# An antibody Fv against the helix and strand edge of JSS10_06380

The surface this antibody covered has two neighboring parts: a helix at the C-terminal end of the target sequence, and a short stretch of strand beside it. The target is the UPF0235 protein JSS10_06380 from the PVC group of bacteria, and the sequence used may be just one domain of it.

Target sequence: MILTVKVVPRARKNEIAGYENGILKVRLKAVPEKGQANEELIDFLAEELELPKSSLTLVRGRTGRLKHVKIEGLDETQFLKRYV

Starting Fv: VH: QVQLPESGPRLVKPSETLSLTCSVSGESISSSLIVWTWIRQHPGKGLEWIGNIFASGDTDYSPSLKTRLTISIDTSKNQFYLRLNSATAADTAVYYCARIPIRIGPGSPSRRGMDVWGQGTTVTVSS VL: DIVMTQSPLSLPVTPGEPASISCRSSQSLRRILGKSALDWYLQKPGQSPQLLIYLTSYRASGVPDRFSGSGSGTYFTLKISRVEAEDVGVYYCMQSGNGTRTFGQGTKVEIK

Co-folded model of the target and the binder:
Amino acid sequence: MILTVKVVPRARKNEIAGYENGILKVRLKAVPEKGQANEELIDFLAEELELPKSSLTLVRGRTGRLKHVKIEGLDETQFLKRYV
Amino acid sequence: QVQLPESGPRLVKPSETLSLTCSVSGESISSSLIVWTWIRQHPGKGLEWIGNIFASGDTDYSPSLKTRLTISIDTSKNQFYLRLNSATAADTAVYYCARIPIRIGPGSPSRRGMDVWGQGTTVTVSS
Amino acid sequence: DIVMTQSPLSLPVTPGEPASISCRSSQSLRRILGKSALDWYLQKPGQSPQLLIYLTSYRASGVPDRFSGSGSGTYFTLKISRVEAEDVGVYYCMQSGNGTRTFGQGTKVEIK
Repeated sequence: MILTVKVVPRARKNEIAGYENGILKVRLKAVPEKGQANEELIDFLAEELELPKSSLTLVRGRTGRLKHVKIEGLDETQFLKRYV
Repeated sequence: QVQLPESGPRLVKPSETLSLTCSVSGESISSSLIVWTWIRQHPGKGLEWIGNIFASGDTDYSPSLKTRLTISIDTSKNQFYLRLNSATAADTAVYYCARIPIRIGPGSPSRRGMDVWGQGTTVTVSS
Repeated sequence: DIVMTQSPLSLPVTPGEPASISCRSSQSLRRILGKSALDWYLQKPGQSPQLLIYLTSYRASGVPDRFSGSGSGTYFTLKISRVEAEDVGVYYCMQSGNGTRTFGQGTKVEIK
């Protein structure tokens, strides 16, 4: 799947903040510098979803807060099942 | 206000298919953030989960029923369905539909669990 | 499958007194957002089940604060601080595993 993520930087901890309209809101501790926030997002999502980092690729939004992450071997239903 | 009335035949003969409909009102069944659920209760006994369906059509089934069980969804009719093949007297029960909202995020109080139930329909499997 | 075992199975109560129901799982329950996936339902006589508690300790909408849930791992408790006559019925715990759901046997709460 391609997961649309809205990043809120400079948070107290890395956490999921919500999921609405197909957009996952994620708070990250990282400062809003492109390389740091992007790498921290991938690390956080890989840990959260219990997936290898290699299955996650940032495909759009490298410079913005709205990012698109390609996730190999996961669809939206499998993602949602983790929270049911 | 969300309501989930169950409907279908109240008497089913052994070996035939038990078929039920849950008609959803007050909410769209096409939401990807709601799981639709079937539960049953045998006479004088407790609750048994049957299975779930997502708006995508993906299902989770009770292992004990999986080989006979089909749950389906029709978003155009705002309905989801239960089919249980090869019915026996052991399938005699009150059948409920319910919803499970999906909430992802911090804080109180994200609603989870089966927060809305139908009124139940009694199905008797008898020769 | 995860087996859920409730105790007691029958609980006669006097209005105004506290009540406690326990629920034990055959294995540690999956956590959702840091809380064990353990819910409590009440089925009042002649009614459909209703959600009381979700994720171990969160009260569902409209549930009075005399109801509280706690626990972790394999052992969980529902407490009623002061039982009222309207609290009679059968109480069920339920686990939400990865793809399956299992109810306890039920605890019948009735007035002495």

Every structure and binding effect described here came from computation, with nothing observed in an experiment. HC and LC mark the binder's heavy and light chains, each numbered sequentially and not by an antibody scheme. Each variant was made from, and compared with, the working design, meaning the best one up to that point.

## CDR-H2 and its neighboring loops

The first variant combined HC S32->T, HC F54->H, HC D58->E and LC R30->E. HC S32 had grazed the target helix, HC F54 lay against target T77 and K81, HC D58 rested on T77, and LC R30 hydrogen-bonded to the backbone of target R82 and V84. Predicted affinity was far lower, with no reliable binding pose. Reversing a hydrogen-bond donor's charge and making an aromatic contact more polar were both plausible costs, but they could not be separated.

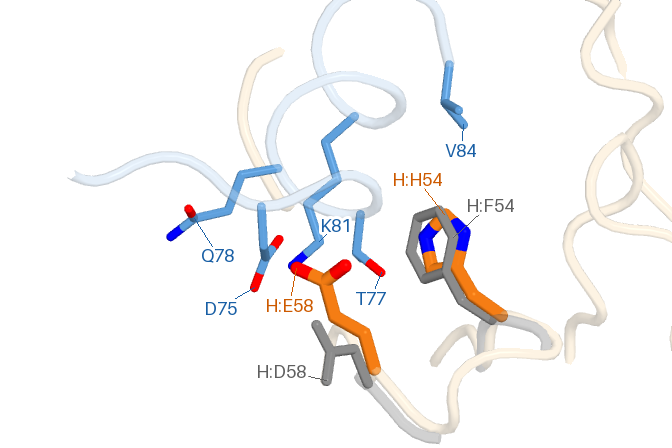
HC D58->E and HC F54->H overlaid on the earlier pose near target T77 and K81, with old side chains gray, new ones orange and target residues blue. Here and below, any dashes link polar atoms that lie close in one sampled model; a bond that most other predictions lack is treated as absent in the text.

HC D58->N alone swapped the acid resting on target T77 for an amide of similar size. It scored level with the working design and was not kept. Asparagine sat on T77 just as aspartate had, suggesting that the charge by itself mattered little.

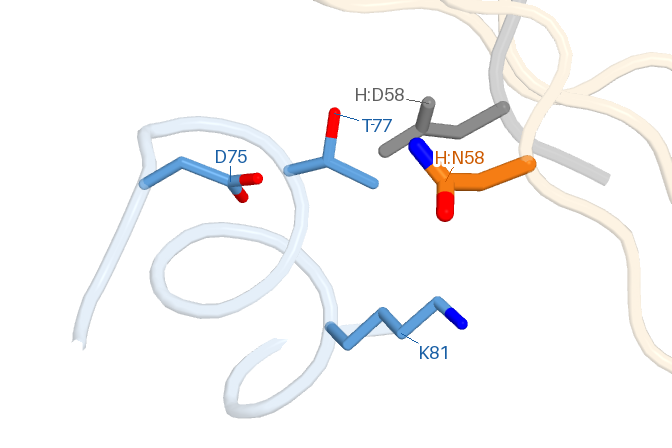
HC D58->N beside target D75, T77 and K81.

Next came HC F54->Y, HC I102->H, HC I104->L and LC R30->K. Besides the helix contacts of HC F54 and LC R30, these involved HC I102, on target L80 and V84, and HC I104, which lay against target I16, Y19, F79 and Y83 and shared a backbone hydrogen bond with Y19. The variant scored far below the working design and had no dependable pose. Three edits were conservative, but reshaping several contacts while placing histidine on a greasy patch may have been too much.

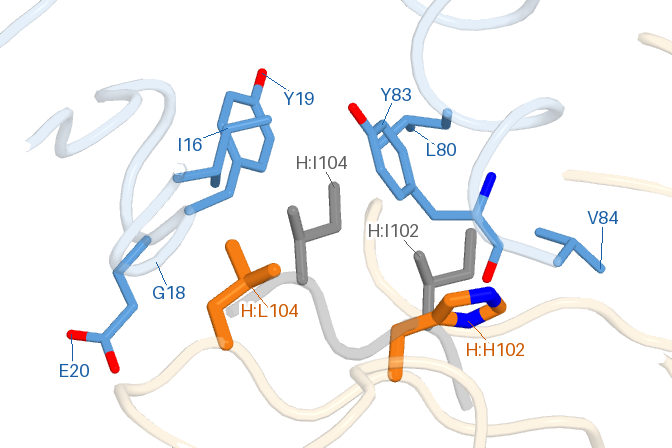
HC I104->L and HC I102->H overlaid on the earlier pose near target Y19, L80, Y83 and V84.

HC F54->L replaced the ring on target T77 and K81, alongside HC G105->E and LC R101->Y. The glycine had skimmed target I16, A17 and G18, and the arginine had brushed V84. Again predicted affinity was much lower and the pose uncertain. Losing the ring or crowding the strand with glutamate could have been responsible.

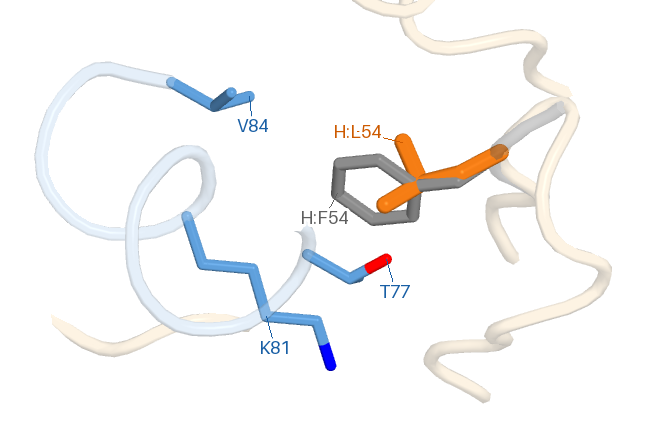
HC F54->L overlaid on the earlier pose among target T77, K81 and V84.

HC S56->V removed a hydroxyl that hydrogen-bonded to target T77. Predicted affinity was essentially unchanged, and serine stayed. Valine made only glancing contact with T77, so the bond was probably worth little, as is common where water can stand in for a partner.

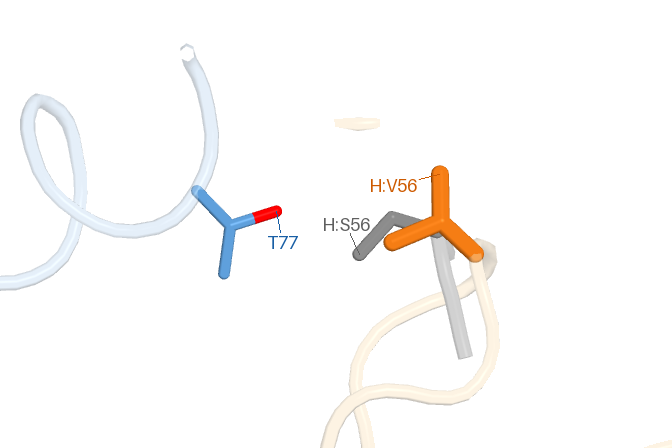
HC S56->V next to target T77.

HC D58->Q put a longer, neutral side chain where aspartate rested on target T77. This variant scored above the working design and replaced it. Glutamine kept the T77 contact and added hydrogen bonds to target D75 and Q78. Since asparagine had changed nothing, the likely advantage was an amide with one more carbon of reach.

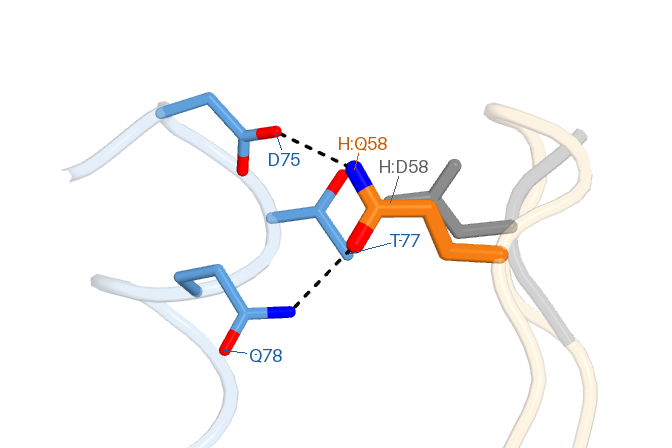
HC D58->Q with target D75, T77 and Q78.

## CDR-H3 and CDR-L1 around the helix end

HC Q58->N shortened that bonding side chain, in company with HC P106->Y, LC R30->Q and LC R101->S. The proline had sat on target A17, while the two arginines only brushed target R82 and V84, respectively. The result scored far below the working design, without a trustworthy pose. Asparagine had been tolerated earlier, so it seemed unlikely to explain the whole drop.

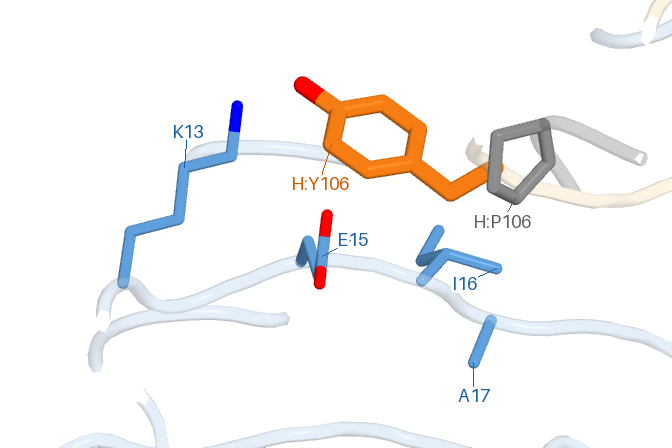
HC P106->Y near target K13, E15, I16 and A17.

Another variant carried HC P109->N, HC R112->Y, LC I32->A and LC K35->R. Of the old residues, only LC I32 had steady contacts, against target Y83 and V84. Predicted affinity was higher, and all four edits entered the working design. LC A32 now lay against target E50, while the other three still had no lasting contact. Elsewhere, HC S110 gained a hydrogen bond to the target Y83 backbone, LC L33 met target E48, and HC I104 left target F79. The loops appeared to have resettled, though no one edit could be credited.

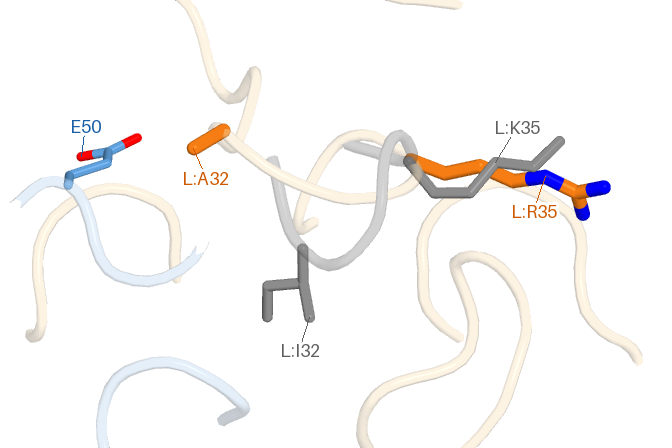
LC I32->A and LC K35->R near target E50, with the old binder overlaid on the new pose.

## The helix face and the strand edge

HC F54->Q changed only the ring that by now lay across target T77, K81 and V84. Predicted affinity was far lower, and no convincing pose emerged. A flexible amide presumably could not replace a broad nonpolar face against those side chains. Tyrosine, histidine and leucine had appeared only alongside other edits, but their results were also consistent with a need for phenylalanine's particular shape and chemistry.

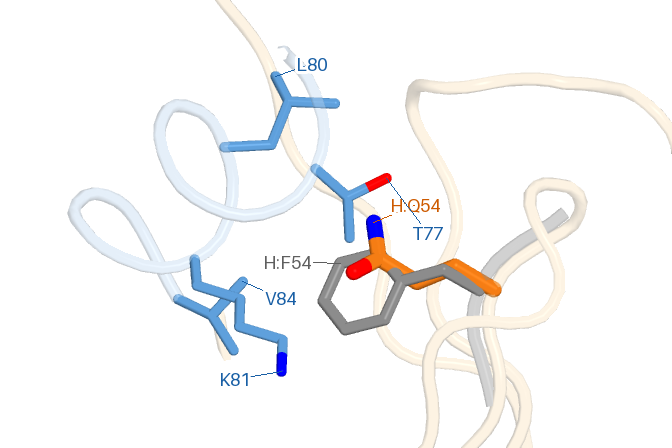
HC F54->Q overlaid on the earlier pose near target T77, L80, K81 and V84.

HC Q58->I, HC G105->S and LC L33->I were tried together. The glutamine had bonded to target D75 and rested on T77, the glycine had skimmed the strand, and the leucine had leaned on target E48. This combination scored below the working design. HC I58 kept T77 but could not bond to D75, HC S105 hardly engaged the strand, and LC I33 contacted target Y83 instead. The missing hydrogen bond was one plausible cause.

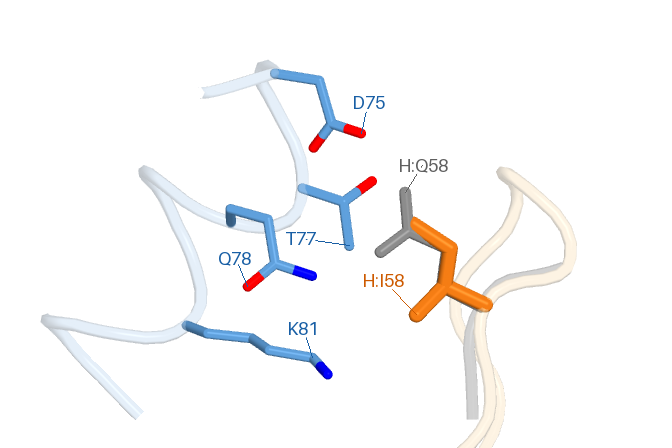
HC Q58->I beside target D75, T77, Q78 and K81.

With HC P106->V, the proline on target A17 gave way to a small branched residue. The variant had lower predicted affinity. Valine lay against target E15 instead, and HC S110 lost both its packing and its hydrogen bond at target Y83. Proline restricts the backbone, so its removal may have changed how the whole loop sat.

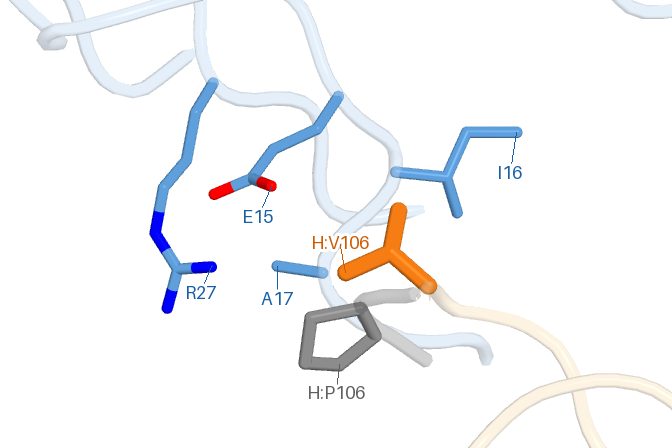
HC P106->V near target E15, I16, A17 and R27.

HC L33->W, HC F54->V and HC S110->L altered three contacts at once: leucine on target Y19 and L80, phenylalanine on the helix, and serine at target Y83. They scored far below the working design and left the pose unresolved. Losing the phenylalanine might have sufficed, although the bulky tryptophan could also have interfered.

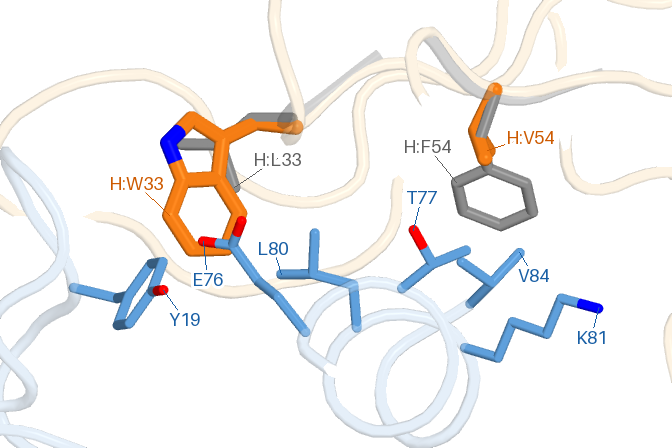
HC L33->W and HC F54->V overlaid on the earlier pose near target Y19, T77, L80 and K81.

Four aromatics arrived with HC Q58->Y, HC P106->W, LC R31->W and LC R101->W. They replaced the glutamine at target D75 and T77, the proline on A17, and two arginines that brushed the helix end. Predicted affinity was lower. Yet all four rings found partners: HC Y58 on target T77 and K81, HC W106 on K13 and E15, LC W31 on R82 and Y83, and LC W101 on V84. Both HC W106 and LC W31 also hydrogen-bonded to the target backbone, and HC I104 regained target F79. These gains may not have repaid the loss of the proline, the D75 bond and the hold of HC S110 on Y83.

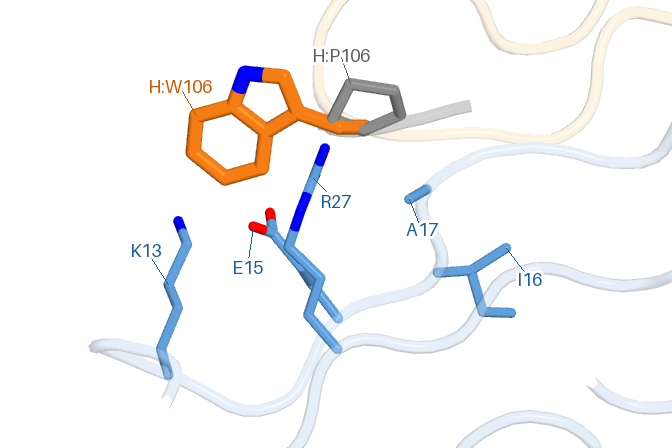
HC P106->W with target K13, E15, I16, A17 and R27.

HC P106->I offered another branched replacement for the proline on target A17. It scored below the working design. Isoleucine only skimmed target E15, I16, A17 and R27, and HC S110 again lost its bond to Y83. Together with valine, this suggested that proline supplied a loop shape that hydrophobic bulk could not.

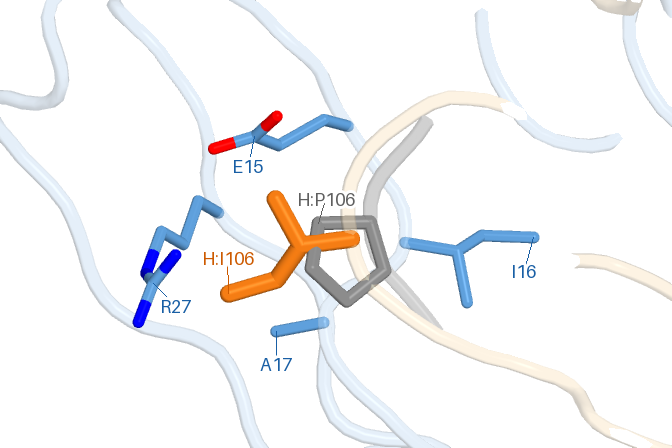
HC P106->I near target E15, I16, A17 and R27.

The following set was HC S32->F, HC L33->E, HC P106->Q and HC G107->R. The serine had grazed target E76 and L80, the leucine covered Y19 and L80, the proline sat on A17, and the glycine brushed E15. Predicted affinity was much lower. HC F32 took up target Y19, which HC E33 scarcely reached, while HC Q106 and R107 made only faint contacts over by Y83, E48 and E50. Despite some added packing by HC I102 and I104, the bond from HC Q58 to D75 and the backbone bond from HC I104 to Y19 disappeared. CDR-H3 seemed to have slid off its place on the strand.

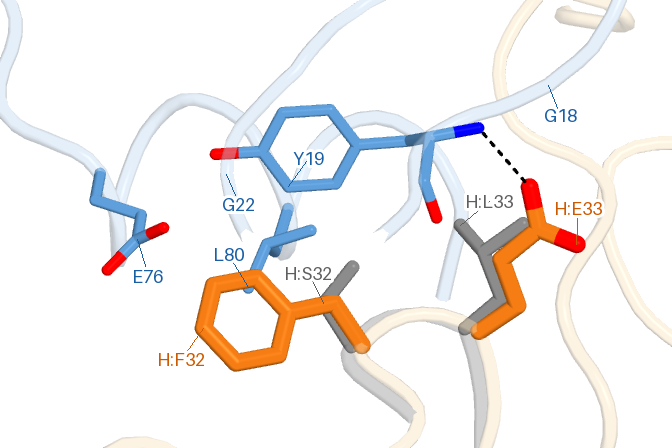
HC S32->F and HC L33->E near target Y19, E76 and L80, with the old binder overlaid on the new pose.

## Target Y83 and the acidic rim

HC S110->F, LC L33->N and LC R101->A replaced the serine that touched and bonded to target Y83, the leucine on target E48, and the arginine brushing target V84. The variant scored above the working design and took its place. HC F110 lay against Y83 without the hydrogen bond, LC N33 bonded to E48, and LC A101 had no steady contact. HC T59 gained a backbone hydrogen bond to target K81, HC D60 packed against that lysine, and HC I104 returned to target F79. An aromatic partner for tyrosine and a donor for glutamate both made chemical sense, but neither was tested alone.

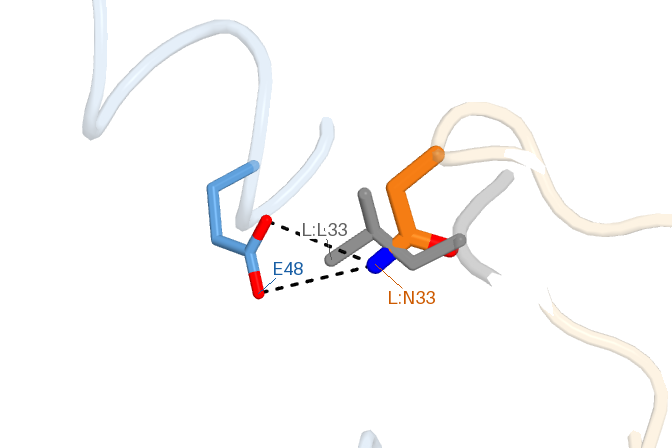
LC L33->N beside target E48.

That variant was the best overall, with a confidently modelled interface and far higher predicted affinity than the start. It carried HC D58->Q, P109->N, S110->F and R112->Y, plus LC I32->A, L33->N, K35->R and R101->A.

Final Fv: VH: QVQLPESGPRLVKPSETLSLTCSVSGESISSSLIVWTWIRQHPGKGLEWIGNIFASGQTDYSPSLKTRLTISIDTSKNQFYLRLNSATAADTAVYYCARIPIRIGPGSNFRYGMDVWGQGTTVTVSS VL: DIVMTQSPLSLPVTPGEPASISCRSSQSLRRANGRSALDWYLQKPGQSPQLLIYLTSYRASGVPDRFSGSGSGTYFTLKISRVEAEDVGVYYCMQSGNGTATFGQGTKVEIK

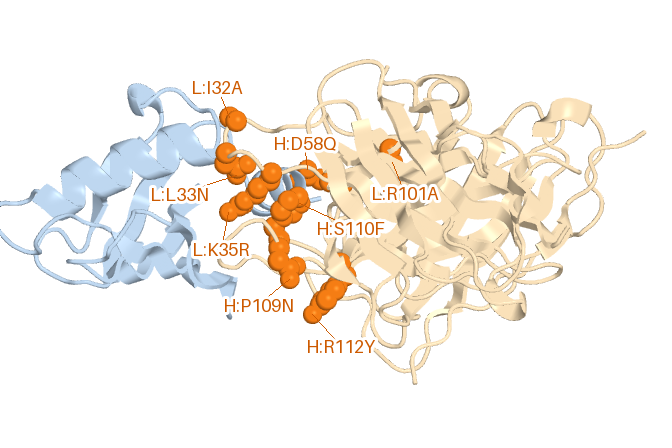
The whole final complex, with the target pale blue, the binder pale orange and side chains that differ from the start as orange spheres.

## What this target wants

Along the helix, the predictions favored phenylalanine at HC 54, covering target T77, K81 and V84, and a long neutral amide at HC 58, reaching target D75. HC D60 supplied a salt bridge to K81, while HC 56 accepted either serine or valine. On the strand, they favored proline at HC 106 against target A17. Nonpolar HC L33, I102 and I104 covered the patch around target Y19, F79, L80 and Y83, with HC I104 also bonding to the Y19 backbone, though these three were only ever edited in groups.

At the rim, the favored combination placed HC F110 on target Y83, a small LC A32 by E50, and LC N33 and R35 at E48 through a hydrogen bond and a salt bridge. LC R31 and S96 bonded to the target backbone at the end of the helix.

The predictions argued against replacing HC F54 or HC P106, and gave no support to putting polar or charged residues on the nonpolar patch or adding large rings simply to touch more of the target.